The target is a BLUF domain-containing protein from Phyllobacteriaceae.

Target sequence: MALELVRLAYVSTLQPRIDASDLTELIEKAAAFNKTQDITGVLAIEGHRICQILEGPSDSVKKLYASIQKDSRHHGVTTIENRPIAKTAFESWGMAKRNMVDMVVYALTT

Starting minibinder sequence: SVNTDNMPPKERREYAKRDVIFMYKALGDKVILERSGGVVIAFVKLNEEDFKRVYEAFKRRFPKIETRVSKDGEDWVLTIIIRN

Predicted starting complex, target first:
């Protein structure tokens, strides 16, 4: 039960005054934390649109997502996908920046 | 990668709709999504490089879902048609 893996994908919009460049340090700290929780993922930012895919243990991903939903630096957090998975697609990194087409191709091929 | 060819047709169509909605939400104005009378139609407009990647991935996963390919200026349009 605690070993159930999930994939959770969402989109959101950055607040108008926040640029993607303002998030570099936050993204690095999140990647380091996610690694300690066996969470892997990819993040795309295009203008103010965000798309993120997270994979990992169900409880850990759920807690992280709750925190993401409360983060005031963005709004309109919309769940696109939340499902159990047998194994994660990314094994070697905790968070990487991708463009939106990469996110779509990733979702279609995994 | 997941190939849906062996899924029951209704299940395949629902899976395809989920992925089309993903494209719509992730790609923003690059996708026009129409829903009418149990039919879902998506128009995905991309430059040639991105089009090739998305088209190949979609066709590999959904070889039996109806698609059309057309050109709009320098861009390419993938039309995906899913009936209930």
């Amino acid at each position: 039960m605690a070993l159930e893996l999930v994939r959770l994908a969402y989109v959101s919009t950055l607040q108008p005054r926040i640029d993607a460049s303002d998030l570099t340090e936050l993204i690095e700290k999140a990647a380091a934390f996610n690694k300690t929780q066996d969470i892997t993922g990819v993040l795309a930012i295009e203008g103010h649109r965000i798309c993120q895919i997270l994979e990992g243990p169900s409880d850990s991903v759920k807690k992280l997502y709750a925190s993401i939903q409360k983060d005031s630096r963005h709004h309109g957090v919309t769940t696109i996908e939340n499902r159990p998975i047998a194994k994660t697609a990314f094994e070697s990194w905790g968070m990487a920046k991708r463009n939106m087409v990469d996110m779509v191709v990733y979702a279609l091929t995994t | 990668s997941v190939n849906t060819d062996n899924m029951p047709p209704k299940e395949r169509r629902e899976y395809a709709k989920r992925d089309v909605i993903f494209m719509y939400k992730a790609l923003g104005d690059k996708v026009i999504l129409e829903r009418s009378g149990g039919v879902v139609i998506a128009f995905v407009k991309l430059n040639e490089e991105d089009f090739k990647r998305v088209y190949e991935a979609f066709k590999r996963r959904f070889p039996k879902i109806e698609t059309r390919v057309s050109k709009d200026g320098e861009d390419w349009v993938l039309t995906i048609i899913i009936r209930n």

Nothing here is measured in an experiment; all structures and binding effects are computational predictions.

Round 1 swaps binder Ser1 to Thr, in the terminal loop, where the serine rests against target Thr109. The predicted change in binding is essentially none. The threonine hydrogen bonds to the backbone of Thr109, so one small hydroxyl side chain seems to serve as well as another. The starting design remains the current lead.

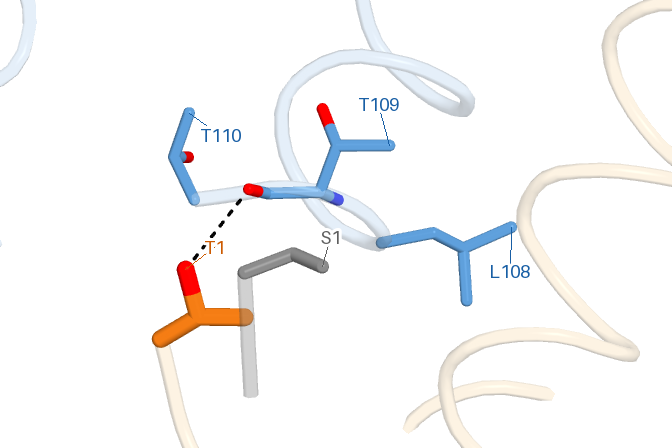
Ser1 to Thr near target Leu108, Thr109 and Thr110, with the old binder overlaid on the new pose (old side chain gray, new orange, target residues blue). In every panel, a dashed line is a polar contact in that particular model; only those that persist from model to model count as bonds in the text.

Round 2 swaps Ala26 to Phe in the binder's first helix, where the alanine only grazes target Arg49, Met100 and Val104. In the computed ranking, this variant underperforms the current lead and is dropped. The ring reaches target Val11, Cys51, Ile80, Met103 and Val104, and the residue has a backbone hydrogen bond to Arg49. However, binder Phe22 loses target Cys51, and binder Arg53 approaches the like-charged target Arg98. The ring may be too bulky to fit without disturbing its neighbors.

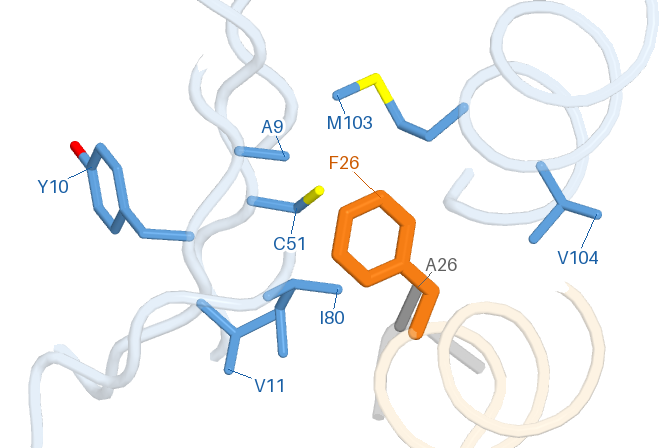
Ala26 to Phe among target Val11, Cys51, Ile80, Met103 and Val104.

Round 3 pairs Ser1 to Asp with Arg18 to Lys. Binder Ser1 lies against target Thr109, while Arg18, in the first helix, brushes target Arg83. Per the model, binding moves neither up nor down, and the current lead stays. Asp1 only skims target Thr109 and Thr110, and Lys18 has no lasting contact, while binder Phe22 and Met23 pick up target Val104 and Leu108, respectively. Both swapped positions appear peripheral.

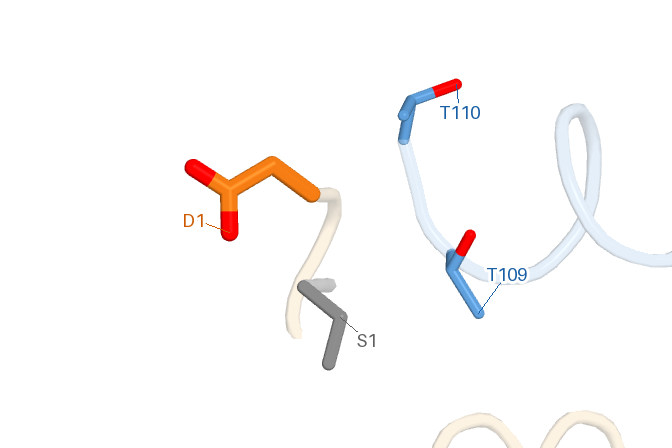
Ser1 to Asp beside target Thr109 and Thr110, with the old binder overlaid on the new pose.

Round 4 swaps Lys25 to Arg in the binder's first helix, where the lysine lies across target Val11 and Ile80. For this variant, predicted affinity rises above that of the current lead. The arginine keeps Val11 and hydrogen bonds to target Thr78 and the backbone of Gly76. Binder Phe22 trades target Ile53 for Val11 and Val104. Arginine's longer reach and additional hydrogen bond donors may explain its advantage at the same charge. Arg25 is carried forward.

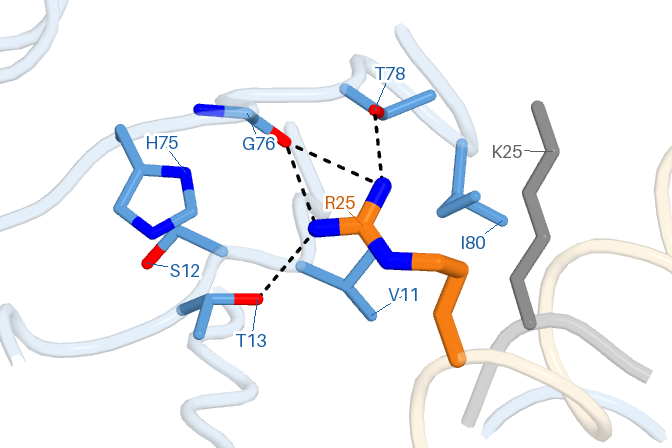
Lys25 to Arg with target Val11, Gly76, Thr78 and Ile80.

Round 5 swaps binder Ala26 to Val. In the current lead, the alanine touches target Met100 and makes a backbone hydrogen bond to target Arg49. The predicted change in binding is an increase. Valine keeps both contacts and adds target Cys51 and Val104. Binder Arg25 gains target Ile80 and binder Val54 gains Val104, although Phe22 gives up target Val11 and Cys51. A compact branched side chain probably fills space that alanine leaves open, without the bulk of phenylalanine. Val26 joins Arg25 in the current lead.

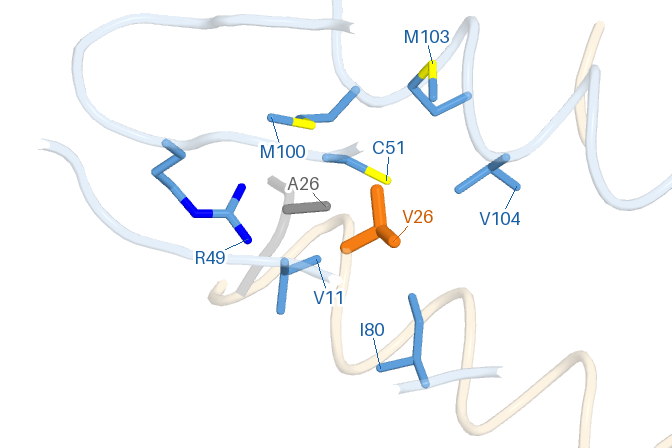
Ala26 to Val with target Arg49, Cys51, Met100 and Val104.

Round 6 swaps Leu27 to Arg in the binder's first helix. The leucine nestles against Met100, Val101 and Val104 on the target's last helix. In the computed ranking, the variant underperforms the current lead by a wide margin and is dropped. The model finds no reliable placement for the binder, so new contacts cannot be read. Forcing a charge into this nonpolar patch is the likely cost.

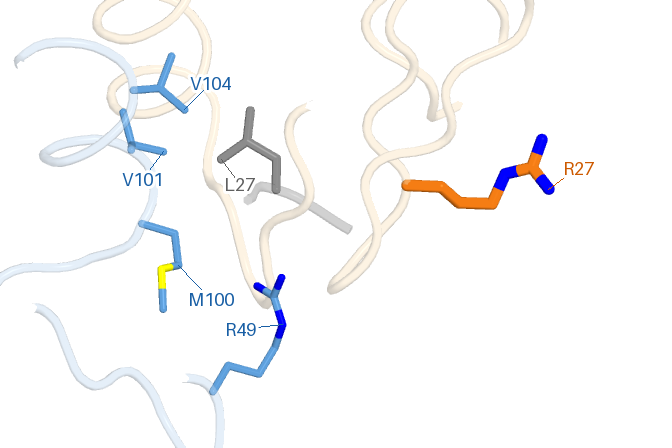
Leu27 to Arg, overlaid on the earlier design's pose, with target Arg49, Met100, Val101 and Val104.

Round 7 swaps Arg61 to Ile in the binder's second helix. The arginine lies along target Leu108 and hydrogen bonds to the backbone of Ala107 and Leu108. Per the model, binding moves sharply downward from the current lead. The pose shifts, placing Ile61 against target Val11, Ile80 and Val104, while binder Arg53 and Val54 lose target Val105 and Val104. Isoleucine's side chain cannot donate hydrogen bonds to the end of the target helix, which may remove an anchor. Arg61 stays.

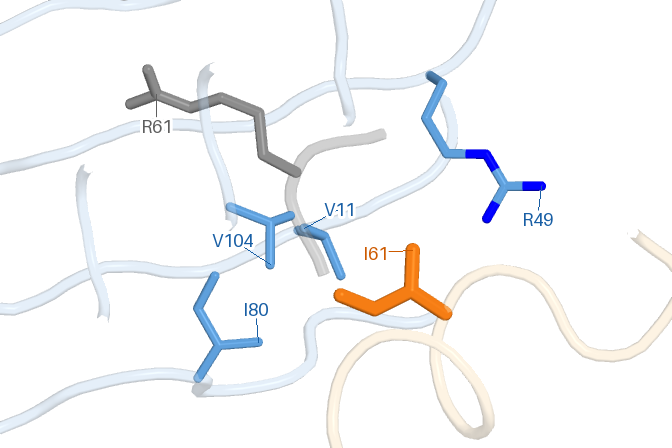
Arg61 to Ile with target Val11, Arg49, Ile80 and Val104, the old binder overlaid on the new pose.

Round 8 combines binder Ser1 to Asp with Arg61 to Met. The serine touches target Thr109, and the arginine holds target Ala107 and Leu108. For this variant, predicted affinity falls far below that of the current lead, and neither swap is kept. No dependable pose emerges. Since Asp1 is tolerated in round 3 and replacing Arg61 is costly in round 7, suspicion falls on the methionine, though this round does not separate them.

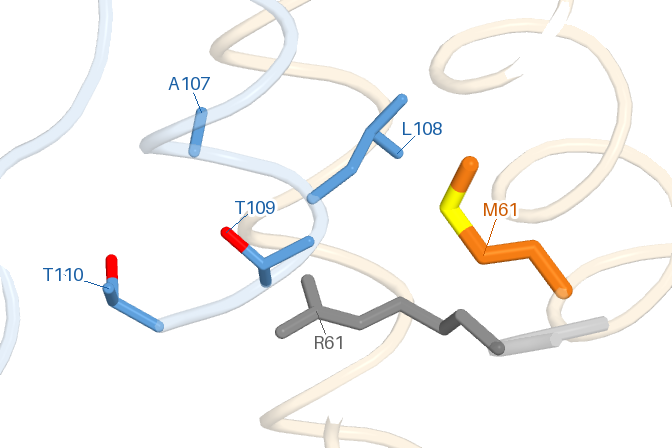
Arg61 to Met, overlaid on the earlier design's pose, near target Ala107, Leu108, Thr109 and Thr110.

Round 9 swaps Asp50 to Leu in the binder's second helix, where the aspartate sits against target Val101. The predicted change in binding is a large decrease, so Asp50 stays. The binder cannot be placed with confidence. Leucine might seem a natural partner for valine, and the old contact alone does not explain the loss; the carboxylate may have a role beyond packing.

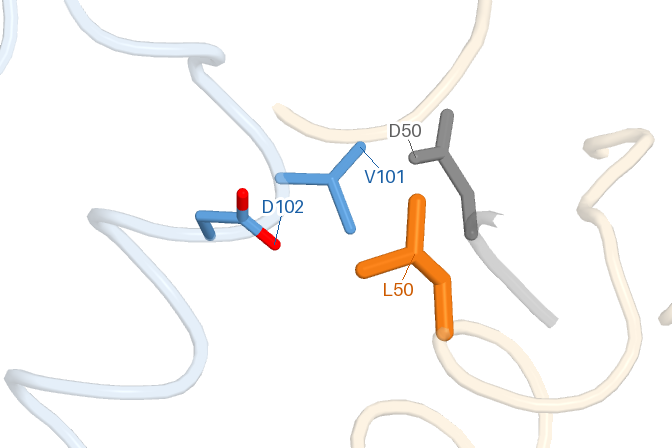
Asp50 to Leu beside target Val101 and Asp102.

Round 10 swaps Val54 to Arg, a turn farther along the same binder helix, where the valine meets target Val104. In the computed ranking, this swap underperforms the current lead and is set aside. The binder adopts a different pose, in which Arg54 has no stable target contact. A long, charged side chain probably suits the nonpolar surface around Val104 poorly.

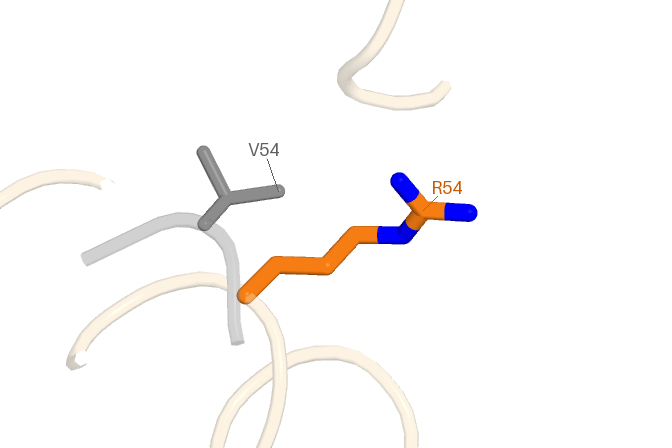
Val54 to Arg, with the old binder overlaid on the new pose and no target residue near enough to draw.

Round 11 swaps Lys30 to Phe in the loop after the binder's first helix. In the current lead, the lysine makes only glancing contact with target Glu46. Per the model, binding moves downward. The phenylalanine finds no steady partner on the target. Lys30 forms a salt bridge with Glu46 in the starting design, so even a loose charge attraction may be useful here. The lysine stays.

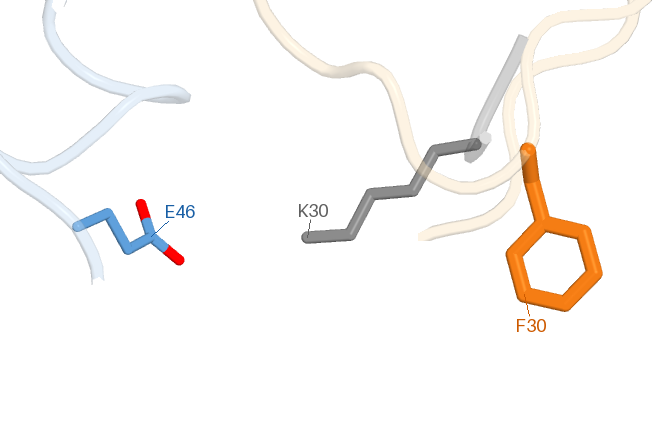
Lys30 to Phe near target Glu46.

Round 12 swaps binder Arg25 to Leu. At this stage the arginine rests on target Ile80, without the hydrogen bonds seen in round 4. For this variant, predicted affinity falls relative to the current lead. Leucine still touches Ile80 and has a backbone hydrogen bond to target Arg49, so the contacts offer no clear reason for the drop. Arg25 is retained.

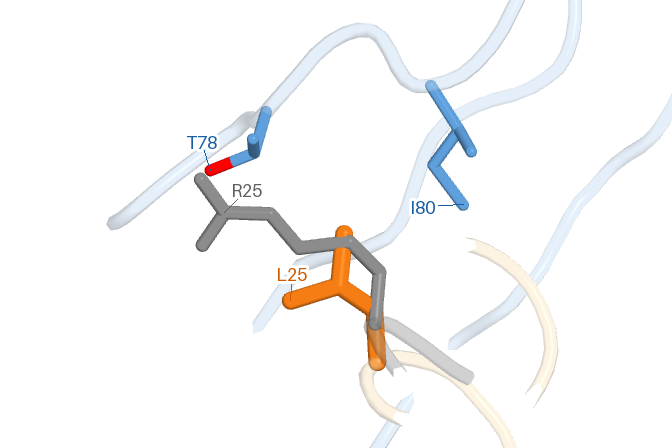
Arg25 to Leu with target Thr78 and Ile80.

Round 13 pairs Val54 to Met with Phe58 to Tyr in the binder's second helix. The valine touches target Val104, and the phenylalanine touches target Leu108. The predicted change in binding is an increase. Met54 only brushes target Val101, Val104, Val105 and Leu108, while Tyr58 stays on Leu108. Binder Leu46 and Phe62 gain target Val101 and Leu108, respectively. Binder Arg53 trades packing against target Val105 for a hydrogen bond to Asn99, and Arg61 loses its bond to target Ala107. The benefit may come from a small resettling of this face of the binder. Both swaps are carried forward.

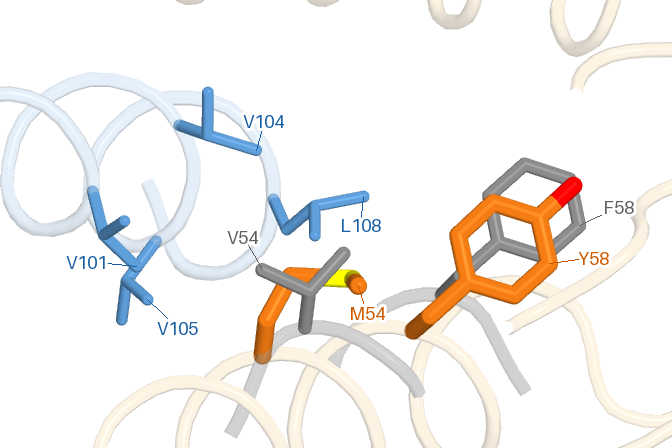
Val54 to Met and Phe58 to Tyr with target Val101, Val104, Val105 and Leu108.

Round 14 swaps binder Met54 back to Val, leaving Tyr58 in place. The methionine has light contacts with target Val101, Val104, Val105 and Leu108. In the computed ranking, the variant roughly matches the current lead. Valine settles against Val104 again, while binder Leu46 loses Val101 and Arg53 loses its bond to target Asn99. Those contacts appear dispensable, which points to Tyr58 as the main source of the previous gain. The current lead keeps Met54.

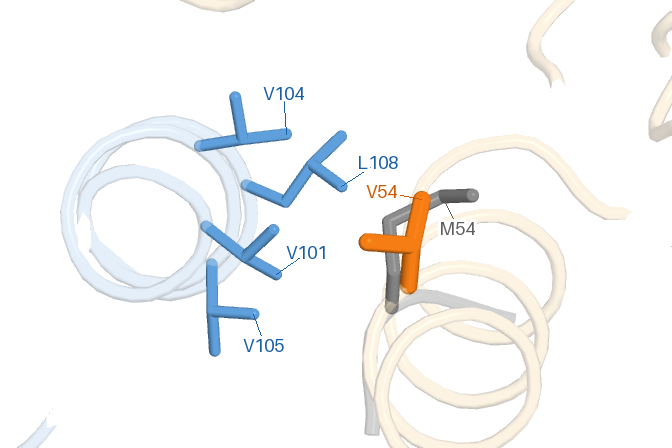
Met54 to Val with target Val101, Val104, Val105 and Leu108.

Round 15 combines Glu49 to Lys, in the binder's second helix, with Lys64 to Leu, in the following loop. Neither original residue has a persistent target contact. Per the model, binding moves steeply downward from the current lead, and both swaps are dropped. The new residues also lack steady contacts, yet the pose shifts. Binder Phe22, Met23 and Arg25 lose target Ala107, Val104 and Ile80, respectively, while Met54 gains Val104. An indirect effect on the binder's charge distribution or fold is possible, but neither swap can be singled out.

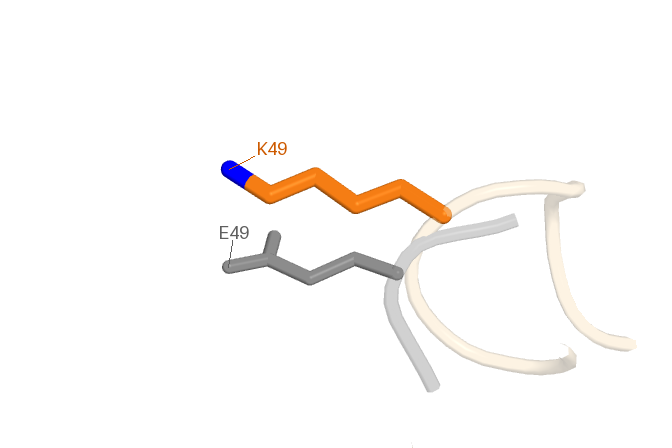
Glu49 to Lys, with the old binder overlaid on the new pose and no target residue near enough to draw.

Round 16 swaps binder Arg25 to Ile. The arginine now touches target Ile80 and makes a backbone hydrogen bond to target Arg49. For this variant, predicted affinity falls far below that of the current lead. Isoleucine keeps both contacts and adds target Val11, but farther away binder Leu46 loses target Val101 and Asp50 loses a hydrogen bond to target Asn99. Local packing does not explain the result. Together with lysine and leucine, it suggests that neither charge nor nonpolar bulk alone replaces arginine, which stays.

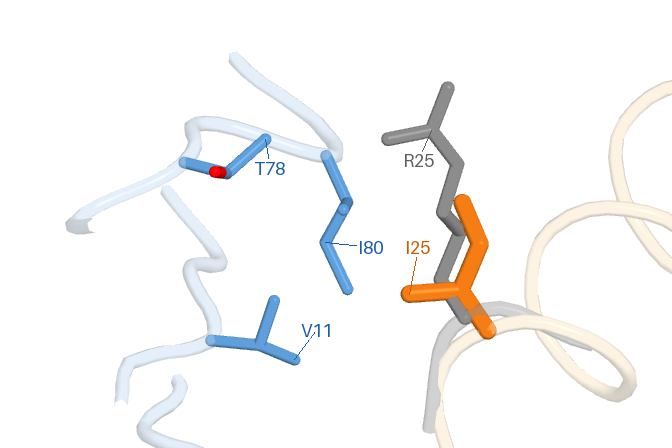
Arg25 to Ile with target Val11, Thr78 and Ile80.

Round 17 swaps binder Asp50 to Asn. The aspartate hydrogen bonds to target Asn99 and sits against Val101. The predicted change in binding is a large decrease, and the current lead stands. The asparagine instead bonds to target Asp102 and touches Val105, and binder Arg53 also loses its bond to Asn99. Since both leucine and the similarly sized asparagine fare poorly, the negative charge probably matters, perhaps by aligning this helix beside target Arg98 and Asn99.

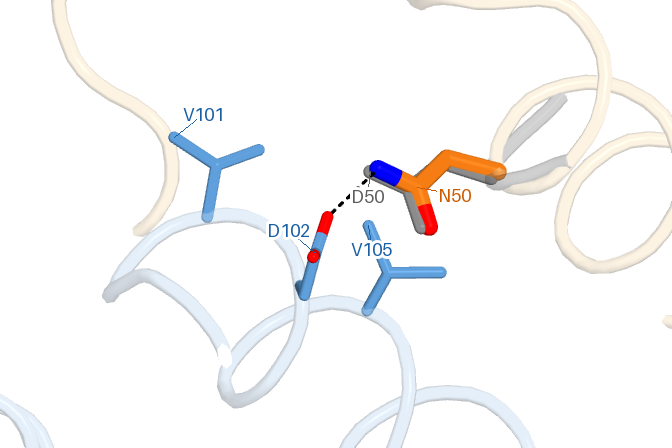
Asp50 to Asn with target Val101, Asp102 and Val105, the old binder overlaid on the new pose.

The best design of the series is the round 13 variant, which carries Lys25 to Arg, Ala26 to Val, Val54 to Met and Phe58 to Tyr. Its predicted binding ranks far above the start, and its interface is modelled with confidence.

Final sequence: SVNTDNMPPKERREYAKRDVIFMYRVLGDKVILERSGGVVIAFVKLNEEDFKRMYEAYKRRFPKIETRVSKDGEDWVLTIIIRN

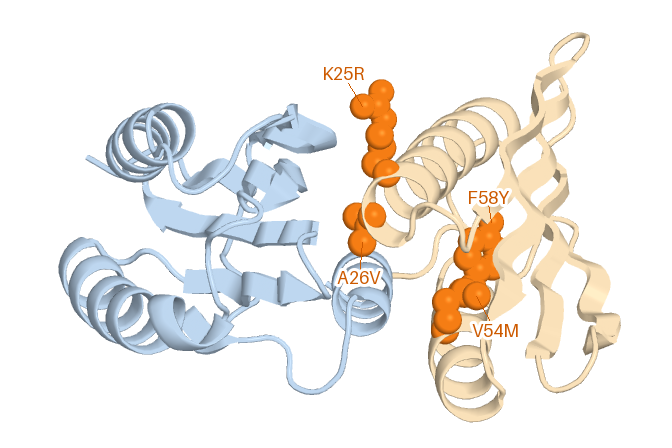
The final complex, with the target pale blue, the binder pale orange and side chains that differ from the start as orange spheres.

The predictions favor a binder that covers the nonpolar face of the target's last helix and the neighboring strand residues Cys51 and Ile80. On the binder's first helix, that means a medium-sized nonpolar residue such as valine at 26, leucine at 27 against target Met100, Val101 and Val104, and arginine at 25. Binder Phe22 and Met23 add packing, though neither is varied. On the second helix, the model prefers tyrosine at 58 against target Leu108 and accepts valine or methionine at 54.

Around this core, the predictions favor charged binder residues: Asp50 near target Asn99, Arg61 at the end of the target helix, and Lys30 near target Glu46. Position 1 appears tolerant. The swaps to avoid put arginine at 27 or 54, a large ring at 26, nonpolar residues at 25, 30 or 61, or a neutral residue at 50. The paired swap at 49 and 64 is also disfavored, even though neither position is in steady contact with the target.